# Fitting a minibinder to an HD/PDEase domain

How can a small helical protein cover greasy side chains while satisfying the charged and polar groups among them? That is the problem at this site on an HD/PDEase domain-containing protein, where leucines and tyrosines mingle with lysines and glutamates.

Target sequence: MNQNDIIQKTVDFIKQEFGDDSSGHDWWHIYRVWKNAIAIWEREQADRFIVELAALLHDLDDWKFNESGDETPRRAIAWMESCGVEPQTIQAVRDIIMNVSFKGAQVENKMKTLEGFIVQDADRLDAIGAIGIGRAFAYGGYKNRPMHNPEAEKQMHATFEEYKNSKSATINHFYEKLLLLKYKMNTATAKKIAEGRHEVMLRFLQQFMLEWEGKDLE

Starting binder: QPLTPEQRMMVLFAALRATGGKISDAARDKLARLTAEQFDPVLAYIIQNGDDLDRFLDDLFDRRRR

All structures and outcomes here are computed, and none has been checked by experiment. Each mutant is compared with the template, the best design so far. Residues numbered up to 66 are the binder's, and those above 100 are the target's.

## Leucine in place of Glu6, glutamate in place of Gln7, proline in place of Leu43

Problem: Is predicted binding tighter or looser after these swaps?

Solution: Far looser, with no reliable placement on the target. In the template, Gln7 in helix 1 hydrogen-bonds to Tyr175, Glu6 grazes His157, and Leu43 rests against Leu180 and Tyr183. Proline may distort helix 3, though any of the swaps could contribute.

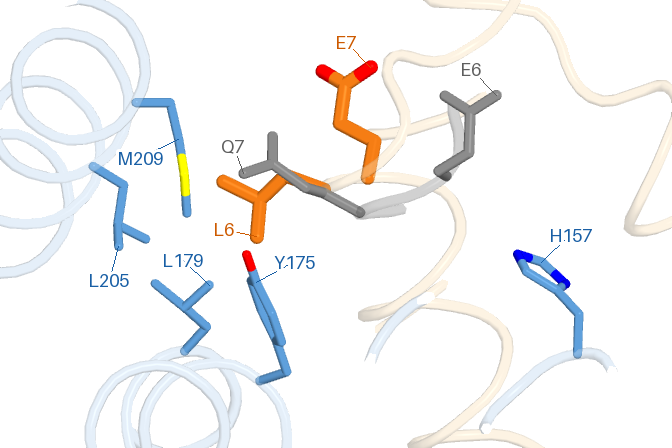
Leucine and glutamate (orange) in place of Glu6 and Gln7 (gray), overlaid on the template's pose near target His157 and Tyr175 (blue). In every panel, a dashed line is a polar contact in that particular model; the description keeps to bonds found in a majority of the models.

## Leucine in place of Thr19, glycine in place of Ala44

Problem: Is modelled binding increased, decreased or unchanged?

Solution: Decreased. Leu19 in helix 1 makes fuller contact with Gln106, but Gly44 gives up most of alanine's contact with Tyr183, and Pro2 leaves Leu202. Glycine may also loosen helix 3.

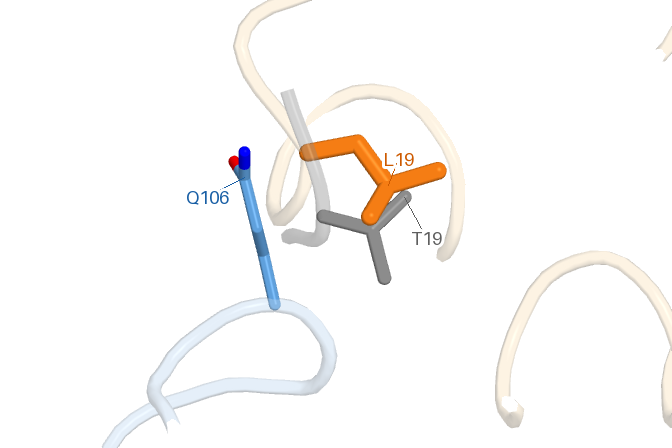
Leucine in place of Thr19 beside target Gln106, with the template overlaid on the new pose.

## Lysine in place of Pro2, valine in place of Ala15, glycine in place of Asp40

Problem: What impact on binding would you expect?

Solution: Strongly negative, the prediction suggests, with no dependable bound arrangement. Pro2 had met Leu202 and Gln206, Ala15 had touched Leu180, and Asp40 had hydrogen-bonded to Tyr183. Their contributions cannot be separated here.

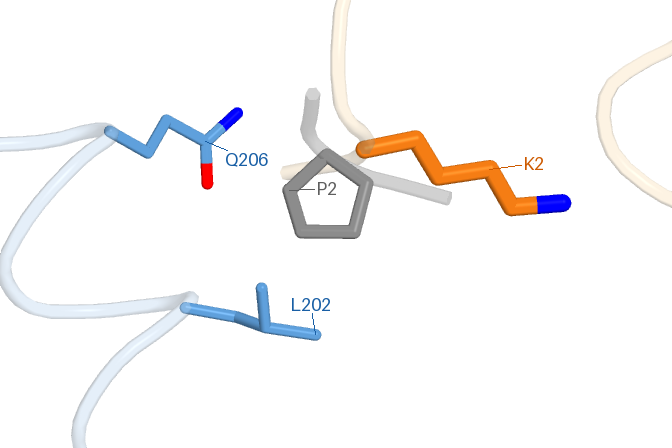
Lysine in place of Pro2, overlaid on the template's pose near target Leu202 and Gln206.

## Arginine in place of Thr19, valine in place of Ile47

Problem: Tighter or looser binding after this pair?

Solution: Tighter, as modelled, and this mutant becomes the template. Arg19 turns a glancing contact with Gln106 into a backbone hydrogen bond, while the smaller Val47 in helix 3 retains Leu180, Tyr183 and Lys184. Glu6, Met10 and Phe13 all gain contact with His157, suggesting that helix 1 sits better.

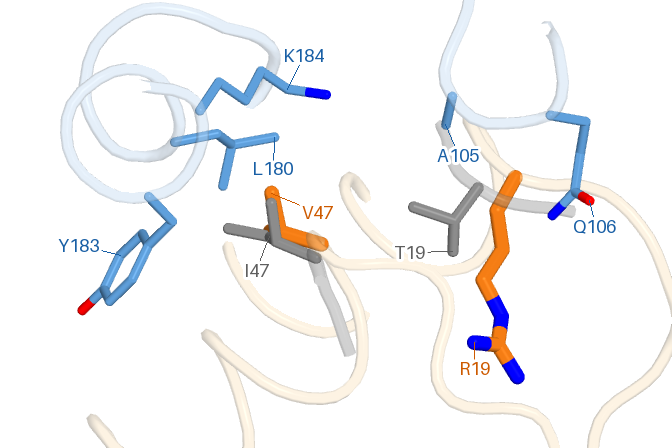
Arginine in place of Thr19 and valine in place of Ile47, with target Gln106, Leu180, Tyr183 and Lys184.

## Valine in place of Ala18, asparagine in place of Asp40

Problem: Does computed binding increase, decrease or hold?

Solution: It decreases sharply, leaving the binder's position uncertain. Ala18 only brushed Ala105, whereas Asp40 in this template bonds to Tyr183 and forms a salt bridge with Lys182. Neutral asparagine cannot supply that charge, and valine suits helices less than alanine does. Either could matter.

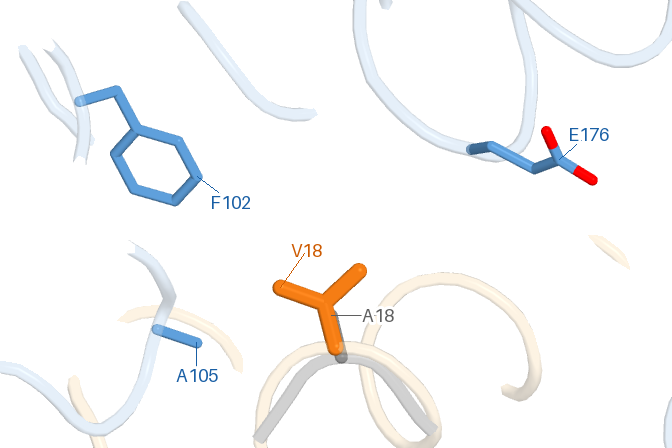
Valine in place of Ala18, overlaid on the template's pose near target Phe102, Ala105 and Glu176.

## Glutamate in place of Gln38, isoleucine in place of Leu43, methionine in place of Leu57

Problem: How would you describe the predicted impact?

Solution: Negative, most likely. Ile43 keeps Tyr183 but loses Leu180, perhaps because it branches closer to the backbone. Helix 1 also sheds contacts with His157 and Phe160. Positions 38 and 57 have no lasting target contact before or after.

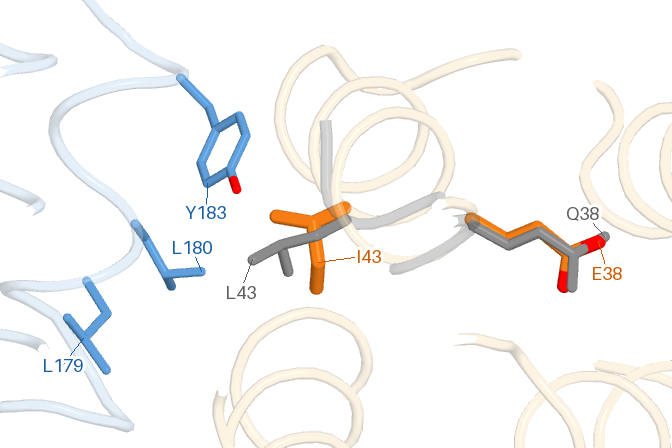
Isoleucine in place of Leu43 and glutamate in place of Gln38, with target Leu179, Leu180 and Tyr183.

## Leucine in place of both Pro2 and Met10, glutamate in place of Ala18

Problem: Should binding tighten or loosen?

Solution: It is predicted to tighten, and all three swaps enter the template. Glu18 in helix 1 forms a salt bridge with Lys184 that alanine could not offer. In the opening loop, Leu2 keeps Leu202 and trades Gln206 for Arg203, while Leu10 preserves methionine's partners, Glu153, Met156, His157 and Tyr175. The charge pair is a plausible contributor, but is not tested alone.

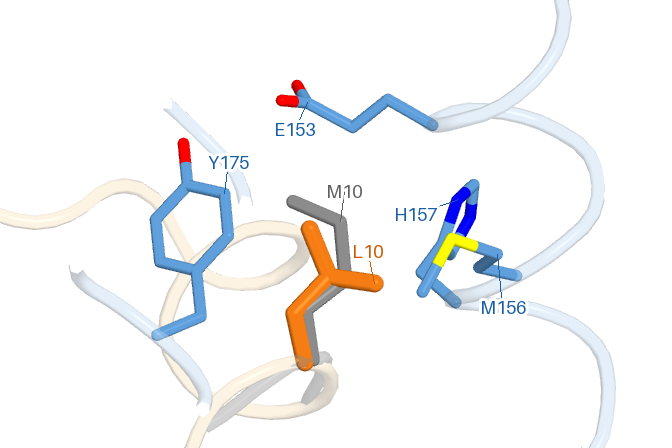
Leucine in place of Met10 among target Glu153, Met156, His157 and Tyr175.

## Glutamate in place of Phe13, valine in place of Asp40, proline in place of Ala44

Problem: Would you class expected binding as increased, decreased or unchanged?

Solution: Decreased. Glu13 in helix 1 abandons the ring's contacts with His157, Thr159 and Phe160, and Val40 loses the hydrogen bond to Tyr183. Pro44 still touches that tyrosine but may strain its own helix.

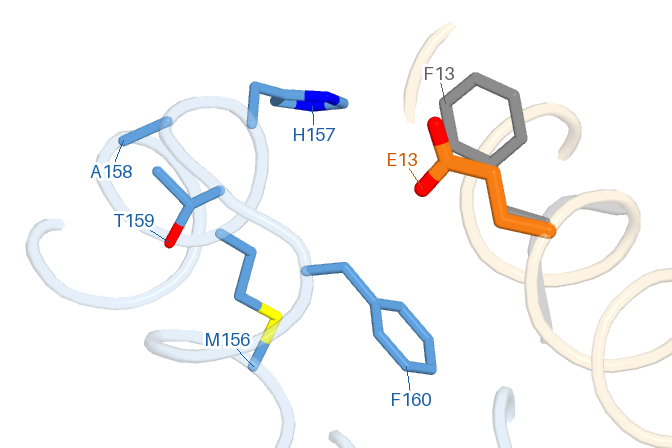
Glutamate in place of Phe13 near target His157, Thr159 and Phe160.

## Arginine in place of Phe13, leucine in place of Arg28

Problem: What is the likely impact on modelled binding?

Solution: Negligible. Arg13 merely skims Met156, and Leu28 in helix 2 drops a faint contact with Phe160. Asp40 gains a salt bridge with Lys182, possibly offsetting the losses along helix 1.

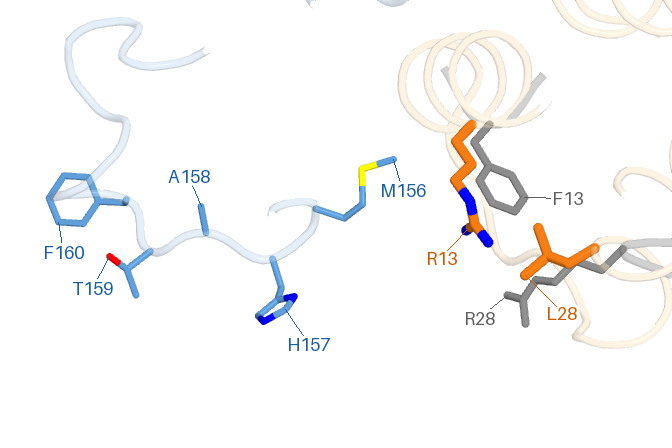
Arginine in place of Phe13 and leucine in place of Arg28, with target Met156 through Phe160.

## Arginine in place of both Glu6 and Phe13, histidine in place of Gln48

Problem: Tighter or looser in the prediction?

Solution: Neither, really. Arg6 adds Glu153 and Lys154 as partners, and Arg13 hydrogen-bonds to the backbone of Met156, His157 and Thr159. His48 preserves glutamine's bond to the Tyr183 backbone. However, Arg17 releases Phe160 and Val47 releases Leu180, which may cancel the gains.

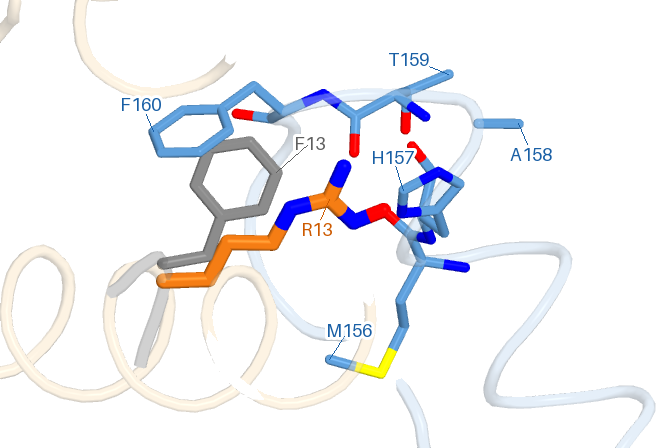
Arginine in place of Phe13 beside target Met156, His157, Thr159 and Phe160.

## Glycine in place of Met9, glutamate in place of Asp54

Problem: Does predicted affinity rise, fall or stay level?

Solution: It stays about level. Met9 in helix 1 had only a slight contact with His157 to lose, and position 54 in helix 4 engages nothing on the target. Leu16 and Arg17 lose interactions with Phe160 at little apparent cost.

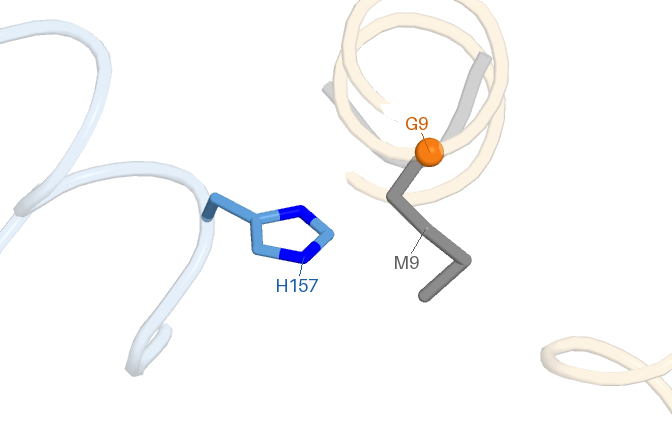
Glycine in place of Met9 near target His157.

## Asparagine in place of Ala27, glutamate in place of Asp51

Problem: How would you rate the impact on computed binding?

Solution: Probably negligible. Neither position, in helix 2 and a loop respectively, holds the target before or after. Phe13 parts from Thr159 and Arg17 from Phe160, suggesting that those contacts are dispensable.

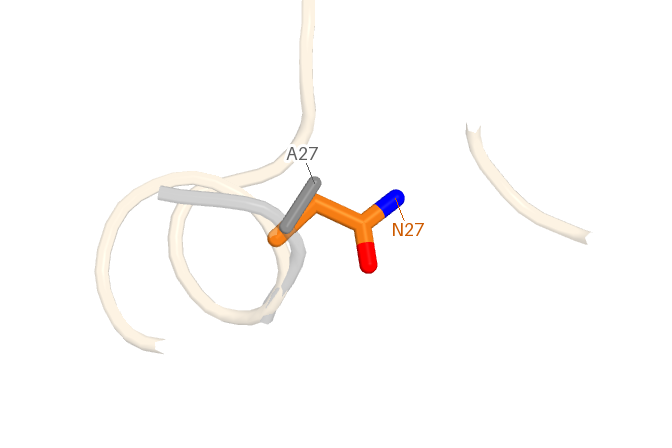
Asparagine in place of Ala27, with no target residue close enough to draw.

## Methionine in place of Val11, phenylalanine in place of Ala44, leucine in place of Val47

Problem: Is the modelled grip tighter or looser?

Solution: Looser. Met11 reaches beyond Tyr175 to Leu179 and Leu180, but Phe44 hardly meets Tyr183, and Leu47 loses Lys184. The extra bulk may keep helix 3 from seating closely.

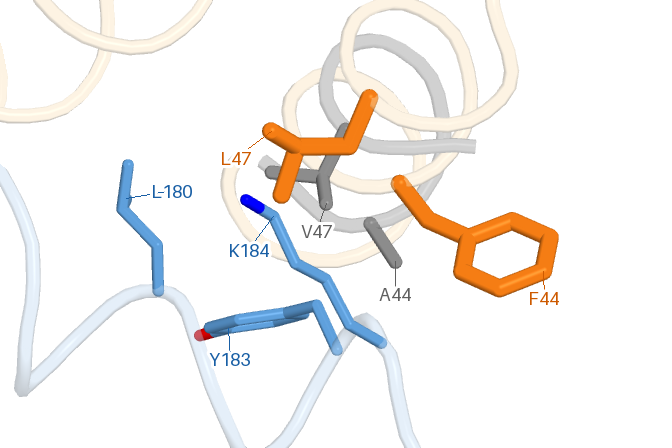
Leucine in place of Val47 and phenylalanine in place of Ala44, with target Leu180, Tyr183 and Lys184.

## Arginine in place of Glu6, threonine in place of Gln7

Problem: Is expected affinity increased, decreased or unchanged?

Solution: Decreased. Arg6 keeps His157, but the shorter Thr7 touches Tyr175 without hydrogen-bonding to it, and Leu3 loses Leu179. Since Arg6 was tolerated in an earlier mutant, suspicion falls on threonine.

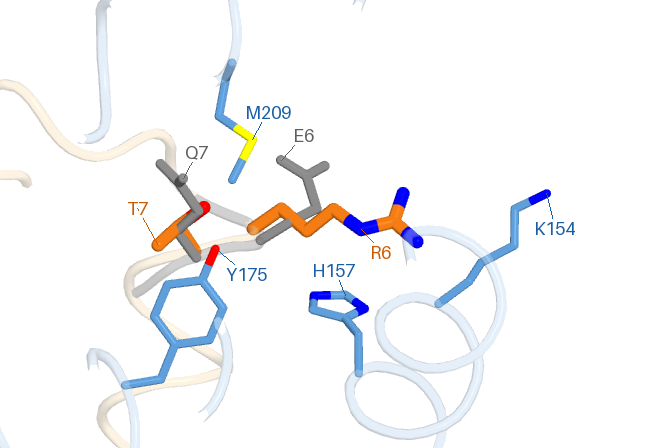
Arginine in place of Glu6 and threonine in place of Gln7, with target His157 and Tyr175.

## Arginine in place of Phe13, valine in place of Ile23

Problem: What impact do you predict for this pair?

Solution: Negligible, by the computation. Arg13 stays against Phe160 and bonds to the backbone of Met156 and Thr159, perhaps compensating as Arg17 leaves Phe160. Loop position 23 has no stable target partner either way.

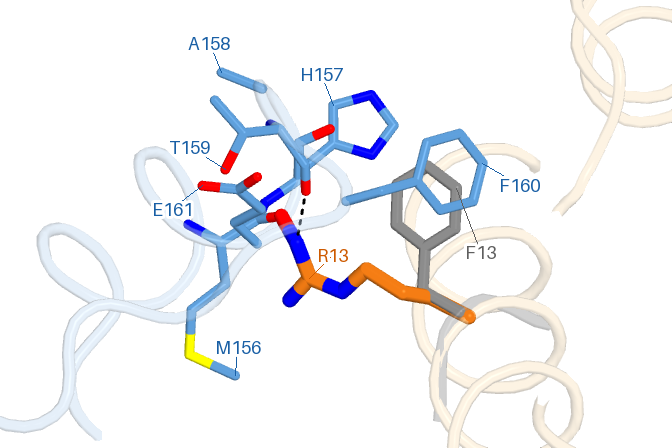
Arginine in place of Phe13 alongside target Met156 through Glu161.

## Arginine in place of Phe13, proline in place of Asp25, leucine in place of Arg28

Problem: Tighter or looser predicted binding?

Solution: Much the same. Arg13 only brushes His157 and Phe160, and neither new residue in helix 2 engages the target. Glu6, Leu10 and Arg17 also lose interactions, so the contacts do not explain this tolerance.

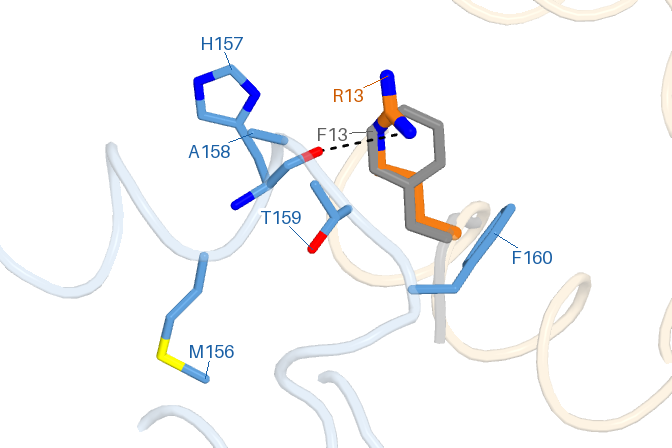
Arginine in place of Phe13 near target His157 and Phe160.

## What the predictions favor

The best design overall: QLLTPEQRMLVLFAALRERGGKISDAARDKLARLTAEQFDPVLAYIVQNGDDLDRFLDDLFDRRRR

It carries leucine in place of Pro2 and Met10, glutamate in place of Ala18, arginine in place of Thr19 and valine in place of Ile47. Its interface is confidently modelled, and its predicted binding is far better than the starting binder's.

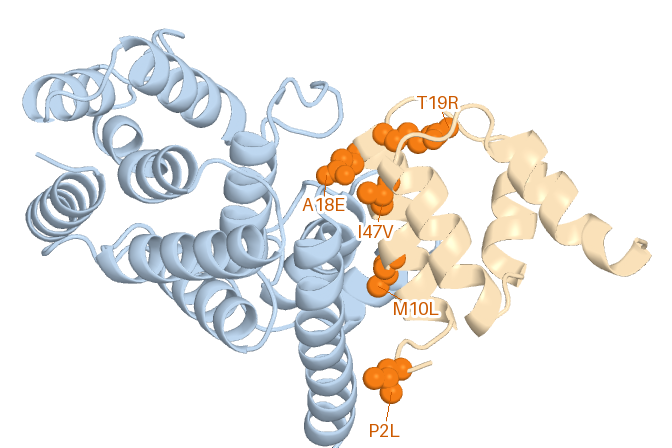
The final complex, with the target pale blue, the binder pale orange and the swapped side chains as orange spheres.

Helices 1 and 3 carry most of the interface. Because the swaps came in groups, each position's needs are inferred. The predictions favor nonpolar side chains at 2 and 3 against Leu202, and at 10 and 11 against Tyr175. Around Leu180 and Tyr183 they favor leucine at 43, alanine at 15 and 44, and valine at 47. Polar partners complete the fit: Gln7 for Tyr175, Asp40 for Tyr183, Glu18 for Lys184 and Arg19 for Gln106. Position 13 accepts phenylalanine or arginine.

The predictions argue against replacing Gln7 or Asp40, reshaping Leu43, putting proline at 43 or 44, and giving position 44 either glycine or a bulky ring.